# Mutating a minibinder against a Clostridiales phosphatase-domain protein

The target is a phosphotyrosine protein phosphatase I domain-containing protein from a Clostridiales bacterium.

Target sequence: MKKGEKKIIFVCTGNTCRSPMAEVLLKRELSAQNLQGFFVCSAGIAARTGDSVNPKSAQVLQENGFIIEDFSASLLTEKDLEKAFAVICMTERQKDVVMDMRWQALKKAGLIGEDEIENNVYSFAELVGYEILDPYGKDIDCYRYVYNLLGAGMRSLTEKLNLPTYAKKKTRAKKQSAAEGEPSKKRGRPRKNPIQEKPAVPKKRGRPRKQPTEKKGEIDL

Starting binder sequence: QSPVEEKVEQAGLTPEEKEVFEEFYRANAKFIQDPDDPNSLPFKKMSPEQLKAFVEGLAAQQQ

Folding the sequences together gives this model.
């Protein structure tokens, strides 16, 4: 994960069936919308770290042109709950569990009672209008159905999360620069140090670099 | 006319979107209407606006 990126985590129970598909589908959607500055991953409430993706999930993803390599299940961590931009659960019950886990993590970190800590835990249903059933133990057609439910909701998910974009930022900067006669621009050429939100200072680049990284809001909780 | 058909009309789908939705519904009817899973009927609970967004998402995946 690059510095300044906002982390979006899909959560299911084992991190082998639903959340791996959600992860790759949101990555595709962000790319299609030219939305940058996000790190998308997945985790499980009760994952065995290191488990492979479910073979039927892998099959459905491969049928749809995704290359599945090096996937390894991850257990959802307290640090993720404290710092992620969004944690998106497949069912309402999983959301309830994760909300409790997050509250405990914030309490341990001494962050309970601070008004600056906003909720970052959602269910898929509250964002897009339907839950994602558990395909585990069911046939490949059930996994294809789940894939289609997840994929069909990804644009609505980005809209409901109000994801700010590098492309939108760049378009605004271009517009302002054109109005001002576009100087060096924030950079143009070799990527400037992927920097992003700019420090209020800068007087240096010239250039060195690249811009930032932040996106809907900048840093999470 | 069934409640799903009424909701499809209320969603204002284009002819192409309606065709995409009808094919999806037919191909997946066993999961949408699974009698052993009351949550398998997501479209009964969707608003027309949610159904429109869902079908737009399906159509975008097929292009």
């Amino acid at each position: 994960m690059k510095k300044g990126e906002k982390k979006i985590i899909f959560v299911c129970t084992g991190n082998t069936c639903r959340s791996p598909m959600a992860e790759v589908l949101l990555k595709r959607e962000l790319s299609a919308q030219n939305l940058q500055g996000f790190f998308v991953c997945s985790a499980g409430i009760a994952a065995r770290t290191g488990d492979s993706v479910n073979p039927k999930s892998a099959q459905v993803l491969q049928e749809n042109g995704f290359i599945i390599e090096d996937f390894s299940a991850s257990l959802l961590t307290e640090k993720d709950l404290e710092k992620a931009f969004a944690v998106i659960c497949m069912t309402e019950r999983q959301k309830d569990v994760v909300m409790d886990m997050r509250w405990q993590a914030l309490k341990k970190a001494g962050l309970i009672g601070e008004d600056e800590i906003e909720n970052n835990v959602y269910s898929f249903a509250e964002l897009v209008g339907y839950e994602i059933l558990d395909p585990y133990g069911k046939d490949i057609d059930c996994y294809r159905y789940v894939y289609n439910l997840l994929g069909a909701g990804m644009r609505s998910l980005t809209e409901k999360l109000n994801l700010p974009t590098y492309a939108k930022k760049k378009t605004r900067a271009k517009k302002q620069s054109a109005a001002e006669g576009e100087p060096s621009k924030k950079r143009g050429r070799p990527r400037k140090n992927p920097i992003q939100e700019k420090p209020a200072v800068p007087k240096k680049r010239g250039r060195p670099r690249k811009q930032p990284t932040e996106k809907k809001g900048e840093i999470d909780l | 006319q069934s409640p799903v058909e009424e909701k499809v009309e209320q969603a204002g789908l284009t002819p192409e979107e309606k065709e995409v939705f009808e094919e999806f519904y037919r191909a997946n009817a066993k999961f949408i209407q699974d009698p052993d899973d009351p949550n398998s009927l997501p479209f009964k609970k969707m608003s027309p606006e949610q159904l429109k967004a869902f079908v737009e998402g399906l159509a975008a995946q097929q292009q």

All structures and changes in binding described here are computed predictions, and none has been confirmed by measurement.

## Step 1: N28E, P42G, A53Y, L58I

With N28E, P42G, A53Y and L58I, the modelled complex seems far more loosely bound than the starting design, which remains the current lead. In binder helix 2, Asn28 rests against the target's Tyr145, whereas Glu28 only grazes it. Gly42 hardly reaches the target. In helix 4, Tyr53 meets target Ser156 and Ile58 keeps the contact with target Ala152. The binder shifts, and its Lys30 loses a salt bridge to target Asp139. No single mutation can be blamed.

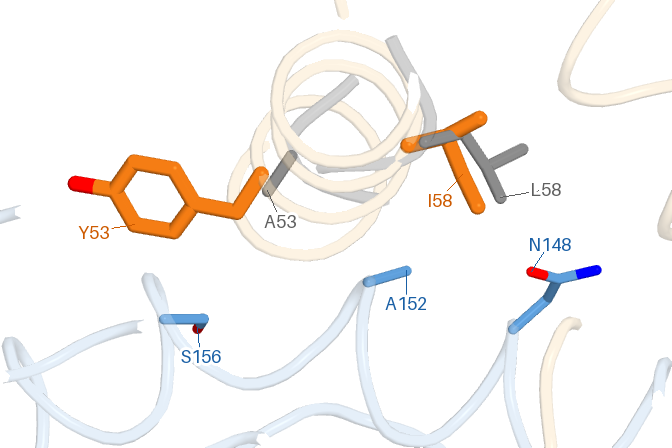
Binder mutations A53Y and L58I near target Asn148, Ala152 and Ser156, with old side chains in gray, new ones in orange and target residues in blue. In every panel, a dashed line is a polar contact in that particular model; the text goes by what most predictions agree on, which may be fewer bonds.

## Step 2: I32V, P42A, F54V, L58D

For the I32V, P42A, F54V, L58D variant, the predicted strength of binding shrinks sharply. Val32 still contacts target Tyr145, and Ala42 settles on target Tyr130. In binder helix 4, however, Phe54 covers the target's Tyr130, Leu149 and Ala152, while Val54 only skims the surface, and Asp58 gives up the leucine's contact with Ala152. Lost hydrophobic cover is a plausible cause, which new hydrogen bonds from binder Gln50 in the shifted pose do not offset.

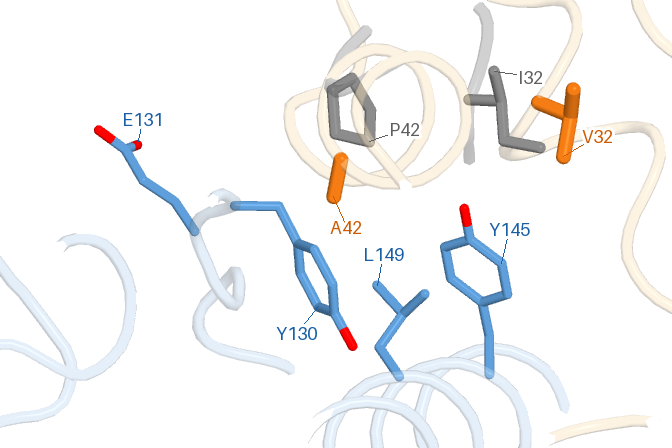
P42A and I32V on the binder, with target Tyr130, Glu131, Tyr145 and Leu149.

## Step 3: L41E

In silico, L41E should raise affinity for the target, and this variant becomes the current lead. Neither leucine nor glutamate at this helix 3 position makes a steady target contact. Elsewhere, binder Gln61 gains a hydrogen bond to target Asn148, while binder Lys30 loses its salt bridge to target Asp141. The contacts do not clearly explain the gain.

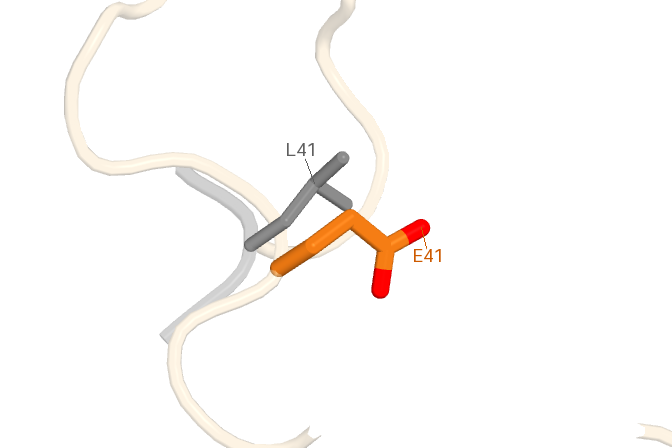
L41E, with the old binder laid onto the new pose and no target residue close enough to draw.

## Step 4: E22K, D36S, S40Y, L51F

The variant with E22K, D36S, S40Y and L51F is predicted to bind about as well as the current lead, and is not kept. Binder positions 36, 40 and 51 stay off the target. Lys22 newly touches target Leu221, and in the shifted pose the binder's Glu5, Val8 and Tyr25 also meet the target's C-terminal end. Binder Gln61 loses its hydrogen bond to target Asn148, and the added contacts bring no net benefit.

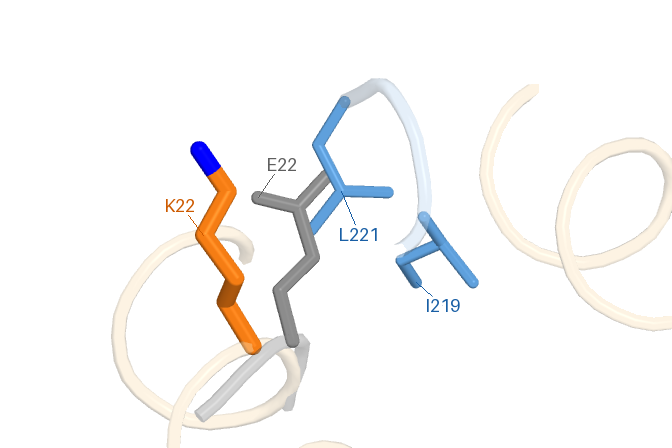
E22K beside target Ile219 and Leu221, with the old binder laid onto the new pose.

## Step 5: Q61M

With Q61M, predicted binding is essentially unchanged, so the current lead stays. Gln61, near the end of binder helix 4, hydrogen-bonds to target Arg28 and Asn148. Methionine gives up those bonds and lies along the target's Tyr147, Asn148, Gly151 and Ala152. Broader nonpolar contact appears to trade evenly for the polar interactions.

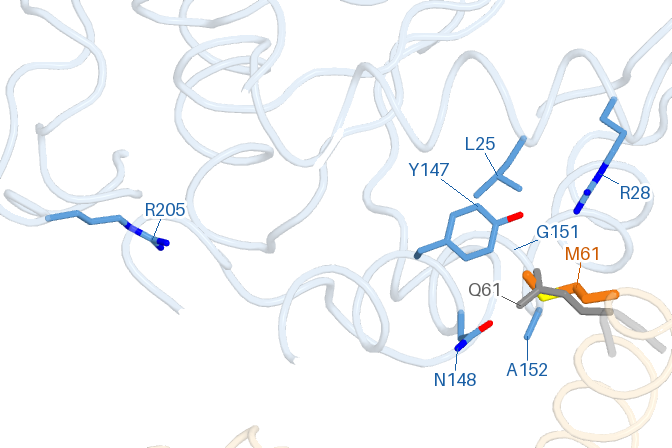
Q61M among target Leu25, Arg28, Tyr147, Asn148, Gly151 and Ala152.

## Step 6: N39F, A60R, Q61M, Q62A

For N39F, A60R, Q61M and Q62A together, the predicted outcome is a gain of affinity, and all four enter the current lead. In binder helix 3, Asn39 touches target Glu131, whereas Phe39 nestles against the target's Leu133, Cys142 and Tyr145, with a backbone hydrogen bond to that tyrosine. Arg60 reaches further than alanine, forming a salt bridge with target Glu29 and leaning on target Arg155 despite their like charges. Met61 again lies along the target helix, and Ala62 makes no contact.

The binder's Pro42 and Phe43 also gain contacts with target Tyr130 and Tyr145, respectively, and its Lys30 regains the bridge to target Asp141. Since Q61M alone is neutral, Phe39 and Arg60 are the likelier contributors, but neither is tested in isolation.

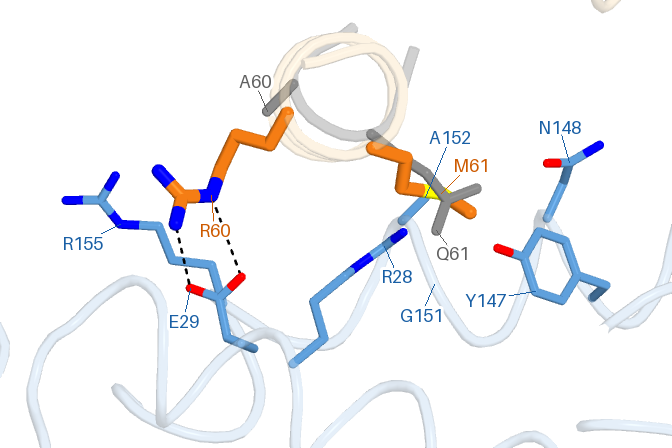
Q61M and A60R with target Arg28, Glu29, Tyr147, Gly151, Ala152 and Arg155.

## Step 7: P42Y

With P42Y, the modelled complex seems just as tightly bound, and the current lead keeps proline. Tyr42 preserves the contact with target Tyr130 and extends to the neighbouring Gly129, while binder Phe43 loses touch with target Leu149. There appears to be room for a larger ring beside this target loop, but no advantage.

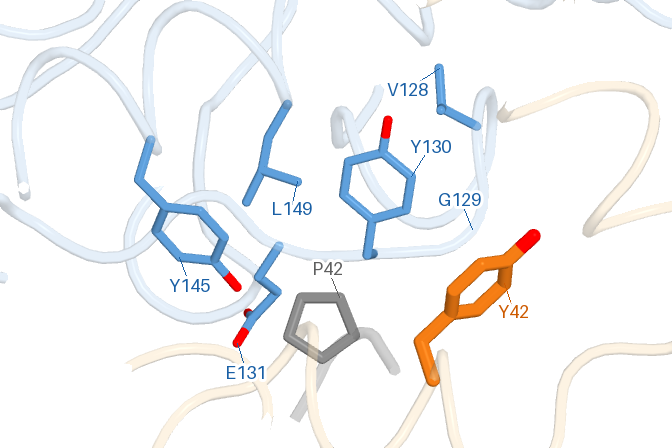
P42Y beside target residues Val128 to Glu131, Tyr145 and Leu149.

## Step 8: F24G, P42V, R60W, M61S

For the F24G, P42V, R60W, M61S variant, computed binding strength falls steeply. The binder adopts a different pose, in which none of the mutated positions holds a steady contact. Gone are Phe24's contacts with target Tyr145 and Asn148, Pro42's with target Tyr130, and those of Arg60 and Met61. Glycine both removes an aromatic ring and tends to destabilize helices, but its share of the loss cannot be separated.

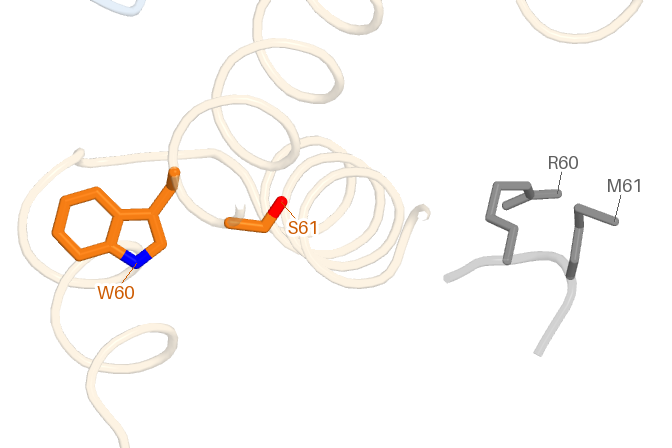
M61S and R60W, with the old binder laid onto the new pose and no target residue within drawing range.

## Step 9: E19A

In silico, E19A should not appreciably alter affinity, and it is not carried forward. This position in binder helix 2 makes no steady target contact with either side chain, which fits the neutral result.

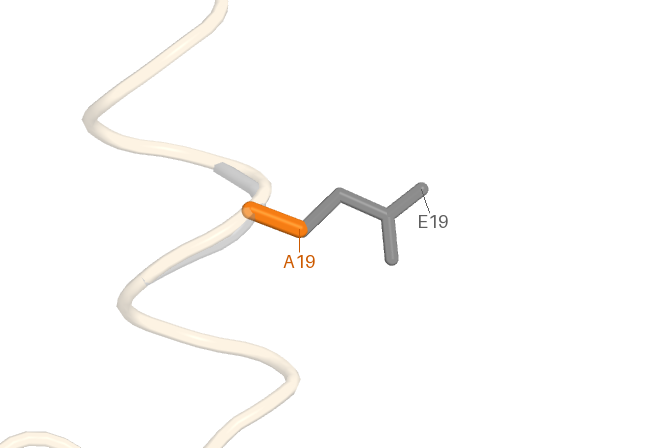
E19A, with the old binder laid onto the new pose and no target residue near enough to show.

## Step 10: F31R, F39I, P42D, M61E

The F31R, F39I, P42D, M61E variant is predicted to be a weaker binder than the current lead. Arg31 keeps the phenylalanine's contacts with target Cys142 and Tyr145 but not Asp141. Ile39 leaves the Phe39 site for target Tyr130 and Leu149. Asp42 gains a hydrogen bond to the backbone of target Glu131, and Glu61 a salt bridge to target Arg28. Yet the pose shifts, binder Lys30 loses its salt bridges, and binder Ile32 leaves target Tyr145. The new polar contacts seem a poor substitute for the aromatic packing.

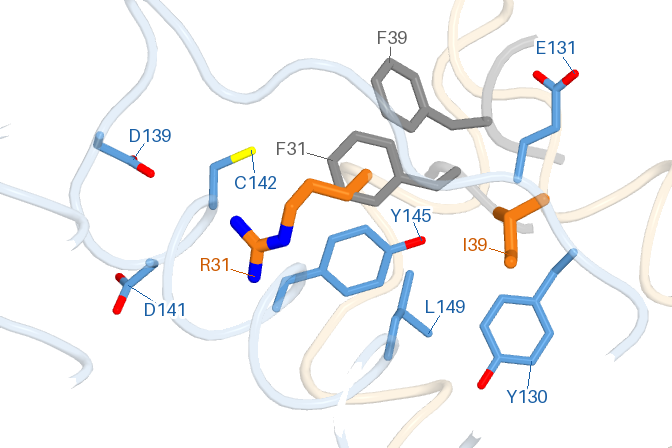
F39I and F31R near target Tyr130, Asp141, Cys142, Tyr145 and Leu149, with the old binder laid onto the new pose.

## Step 11: N28W

With N28W, predicted binding deteriorates greatly relative to the current lead. Tryptophan retains the asparagine's contact with target Tyr145 and adds the target's Asp141 and Arg144, but binder Ile32, one helical turn away, comes off Tyr145. The substitution may disturb how helix 2 sits on that ring, despite touching more of the target.

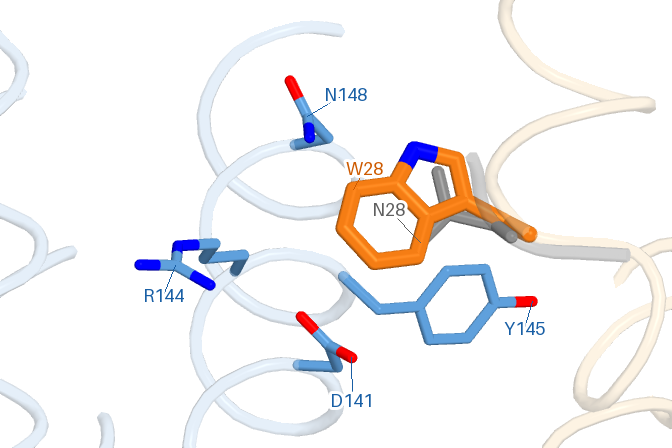
N28W with target Asp141, Arg144, Tyr145 and Asn148.

## Step 12: N28I

For N28I, the prediction is a large loss of affinity. Isoleucine still contacts target Tyr145, but binder Ile32 again loses that ring, and binder Phe43 leaves target Leu149. Because a much smaller side chain than tryptophan also fares badly, bulk alone is an unlikely explanation. Asparagine's particular shape and polarity may be what lets its neighbours settle.

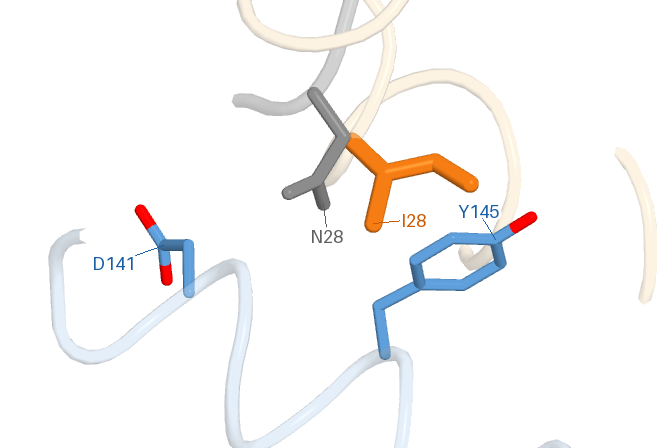
N28I beside target Asp141 and Tyr145.

## Step 13: N28K, F31M, A53Y, L58K

With N28K, F31M, A53Y and L58K, the modelled complex seems much more loosely bound. Lys28 and Met31 touch the same target residues as their predecessors, and Tyr53 gains a hydrogen bond to target Arg155. Lys58, however, loses the leucine's hold on target Ala152 and only brushes Asn148. As the pose shifts, binder Lys30 loses its salt bridges and binder Ile32 slips off target Tyr145. Either replacing Asn28 or putting a charge at position 58 could contribute.

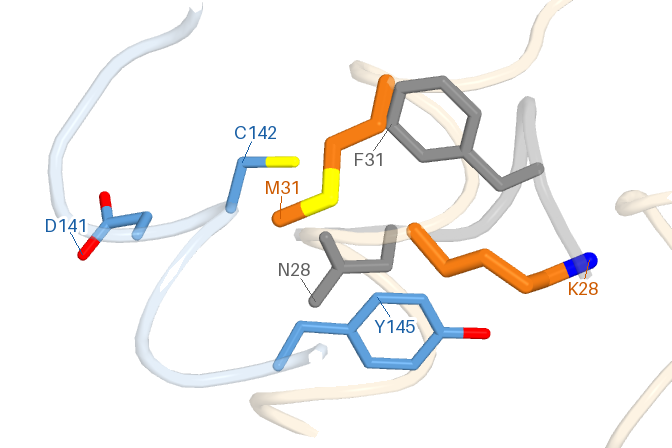
F31M and N28K near target Asp141, Cys142 and Tyr145, with the old binder laid onto the new pose.

## Step 14: F39Y

For the F39Y variant, the predicted strength of binding holds about level, and the current lead retains Phe39. Tyrosine keeps the phenylalanine's contacts, reaches target Lys138 and hydrogen-bonds to the backbone of target Asp134. The shared ring probably does the useful work, with the new bond perhaps only repaying the cost of taking a hydroxyl out of water.

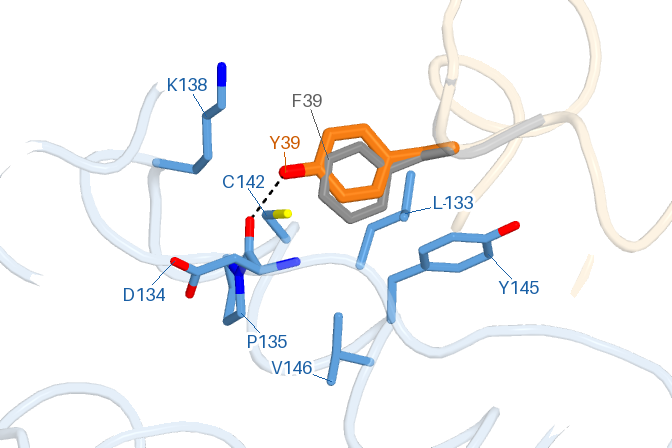
F39Y among target Leu133, Asp134, Lys138, Cys142 and Tyr145.

## Step 15: N28V, F31W, F39L, R60E

In silico, N28V, F31W, F39L and R60E together should lower affinity substantially. Val28 and Trp31 keep their positions' target partners, while Leu39 no longer reaches target Cys142. Glu60 reverses the arginine's electrostatics, pairing with target Arg155 but sitting near the like charge of target Glu29. Binder Ile32 once more leaves target Tyr145, echoing the single Asn28 mutations, though the other changes may add to the loss.

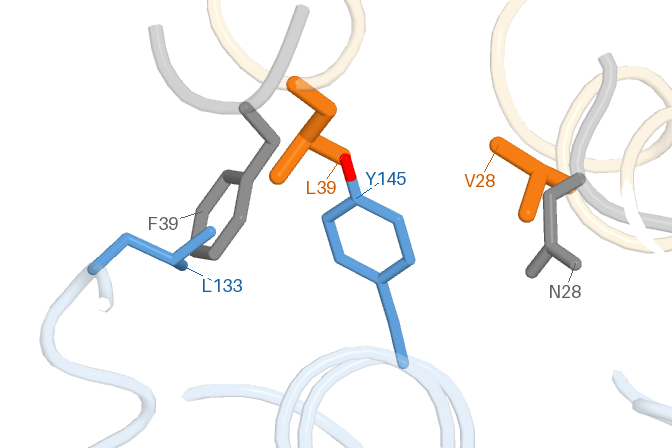
F39L and N28V with target Leu133 and Tyr145, the old binder laid onto the new pose.

## Step 16: Q33P, F39N, R60A, M61Q

The Q33P, F39N, R60A, M61Q variant behaves in the model as a poorer binder. Three of these mutations restore starting residues. Asn39 and Ala60 make no steady contact, Gln61 recovers its hydrogen bond to target Asn148, and position 33 stays off the target. The binder's Pro42 and Phe43 lose their packing, and new salt bridges from its Asp34 and Asp36 to target Lys138 do not compensate. This supports a role for Phe39 or Arg60, although a proline in helix 2 could also be costly.

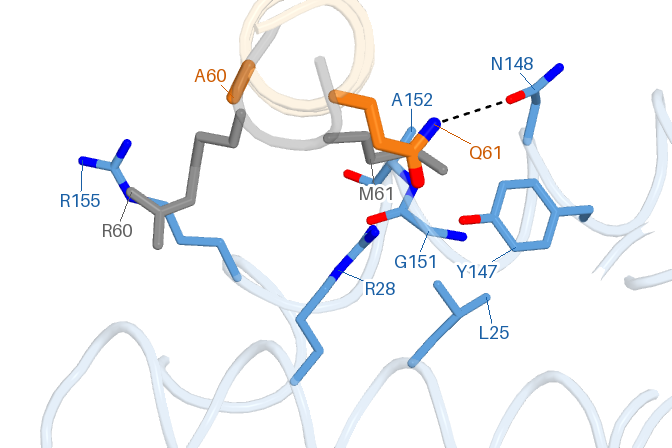
M61Q and R60A near target Arg28, Tyr147, Asn148, Gly151, Ala152 and Arg155.

## Step 17: F24M, N28Y, F43W, M61L

With F24M, N28Y, F43W and M61L, predicted binding declines relative to the current lead. Met24 loses the phenylalanine's contacts with target Tyr145 and Asn148, and Trp43 only grazes target Tyr145 and Leu149. Tyr28 spreads onto target Asp141 and Arg144 and hydrogen-bonds to Asn148, while Leu61 sits much as methionine does. Thinner aromatic packing around Tyr145 may outweigh the additions, but no mutation is isolated.

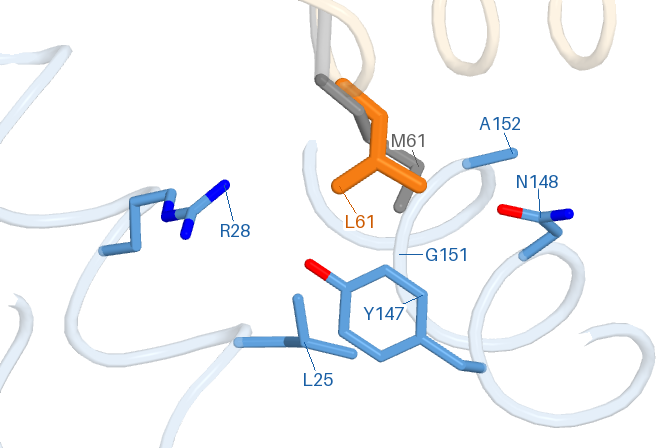
M61L among target Leu25, Arg28, Tyr147, Asn148, Gly151 and Ala152.

## The final design: N39F, L41E, A60R, Q61M, Q62A

The best design is the one from step 6, which also carries L41E from step 3. It is predicted to bind far better than the starting design, and its interface is modelled with confidence.

Final binder sequence: QSPVEEKVEQAGLTPEEKEVFEEFYRANAKFIQDPDDPFSEPFKKMSPEQLKAFVEGLARMAQ

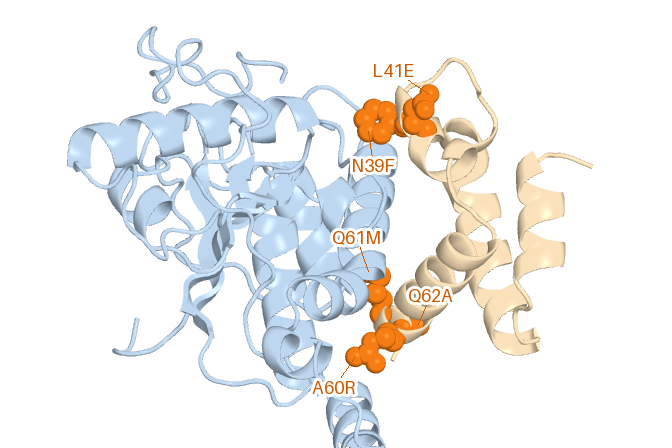
The final complex, with the target in pale blue, the binder in pale orange and side chains that differ from the start as orange spheres.

## What the predictions favor against this target

The predictions favor enclosing the target's Tyr145 with the binder's Phe24, Phe31, Ile32, Phe39 and Phe43, alongside Asn28. That asparagine has the most direct support: tryptophan and isoleucine each cause a large predicted loss on their own, and every combination that replaces it also loses. Binder position 39 appears to suit an aromatic ring, either phenylalanine or tyrosine, against target Leu133 and Cys142.

The adjoining target surface of Tyr130, Leu149 and Ala152 appears to want hydrophobic cover, supplied by the binder's Pro42, Met46, Phe54 and Leu58, with tyrosine tolerated at 42. At the edges, the favored design sets binder Lys30 against target Asp139 and Asp141, and binder Arg60 against target Glu29. Binder position 61 accepts methionine or glutamine, and glutamate is favored over leucine at 41 for reasons the contacts leave unclear.

The predictions argue against replacing Asn28 and, less firmly because the evidence comes from combined mutations, against shrinking the binder's interface phenylalanines or placing a charge at position 58. Extra contacts alone are a poor guide, especially when they come at the expense of the packing around target Tyr145.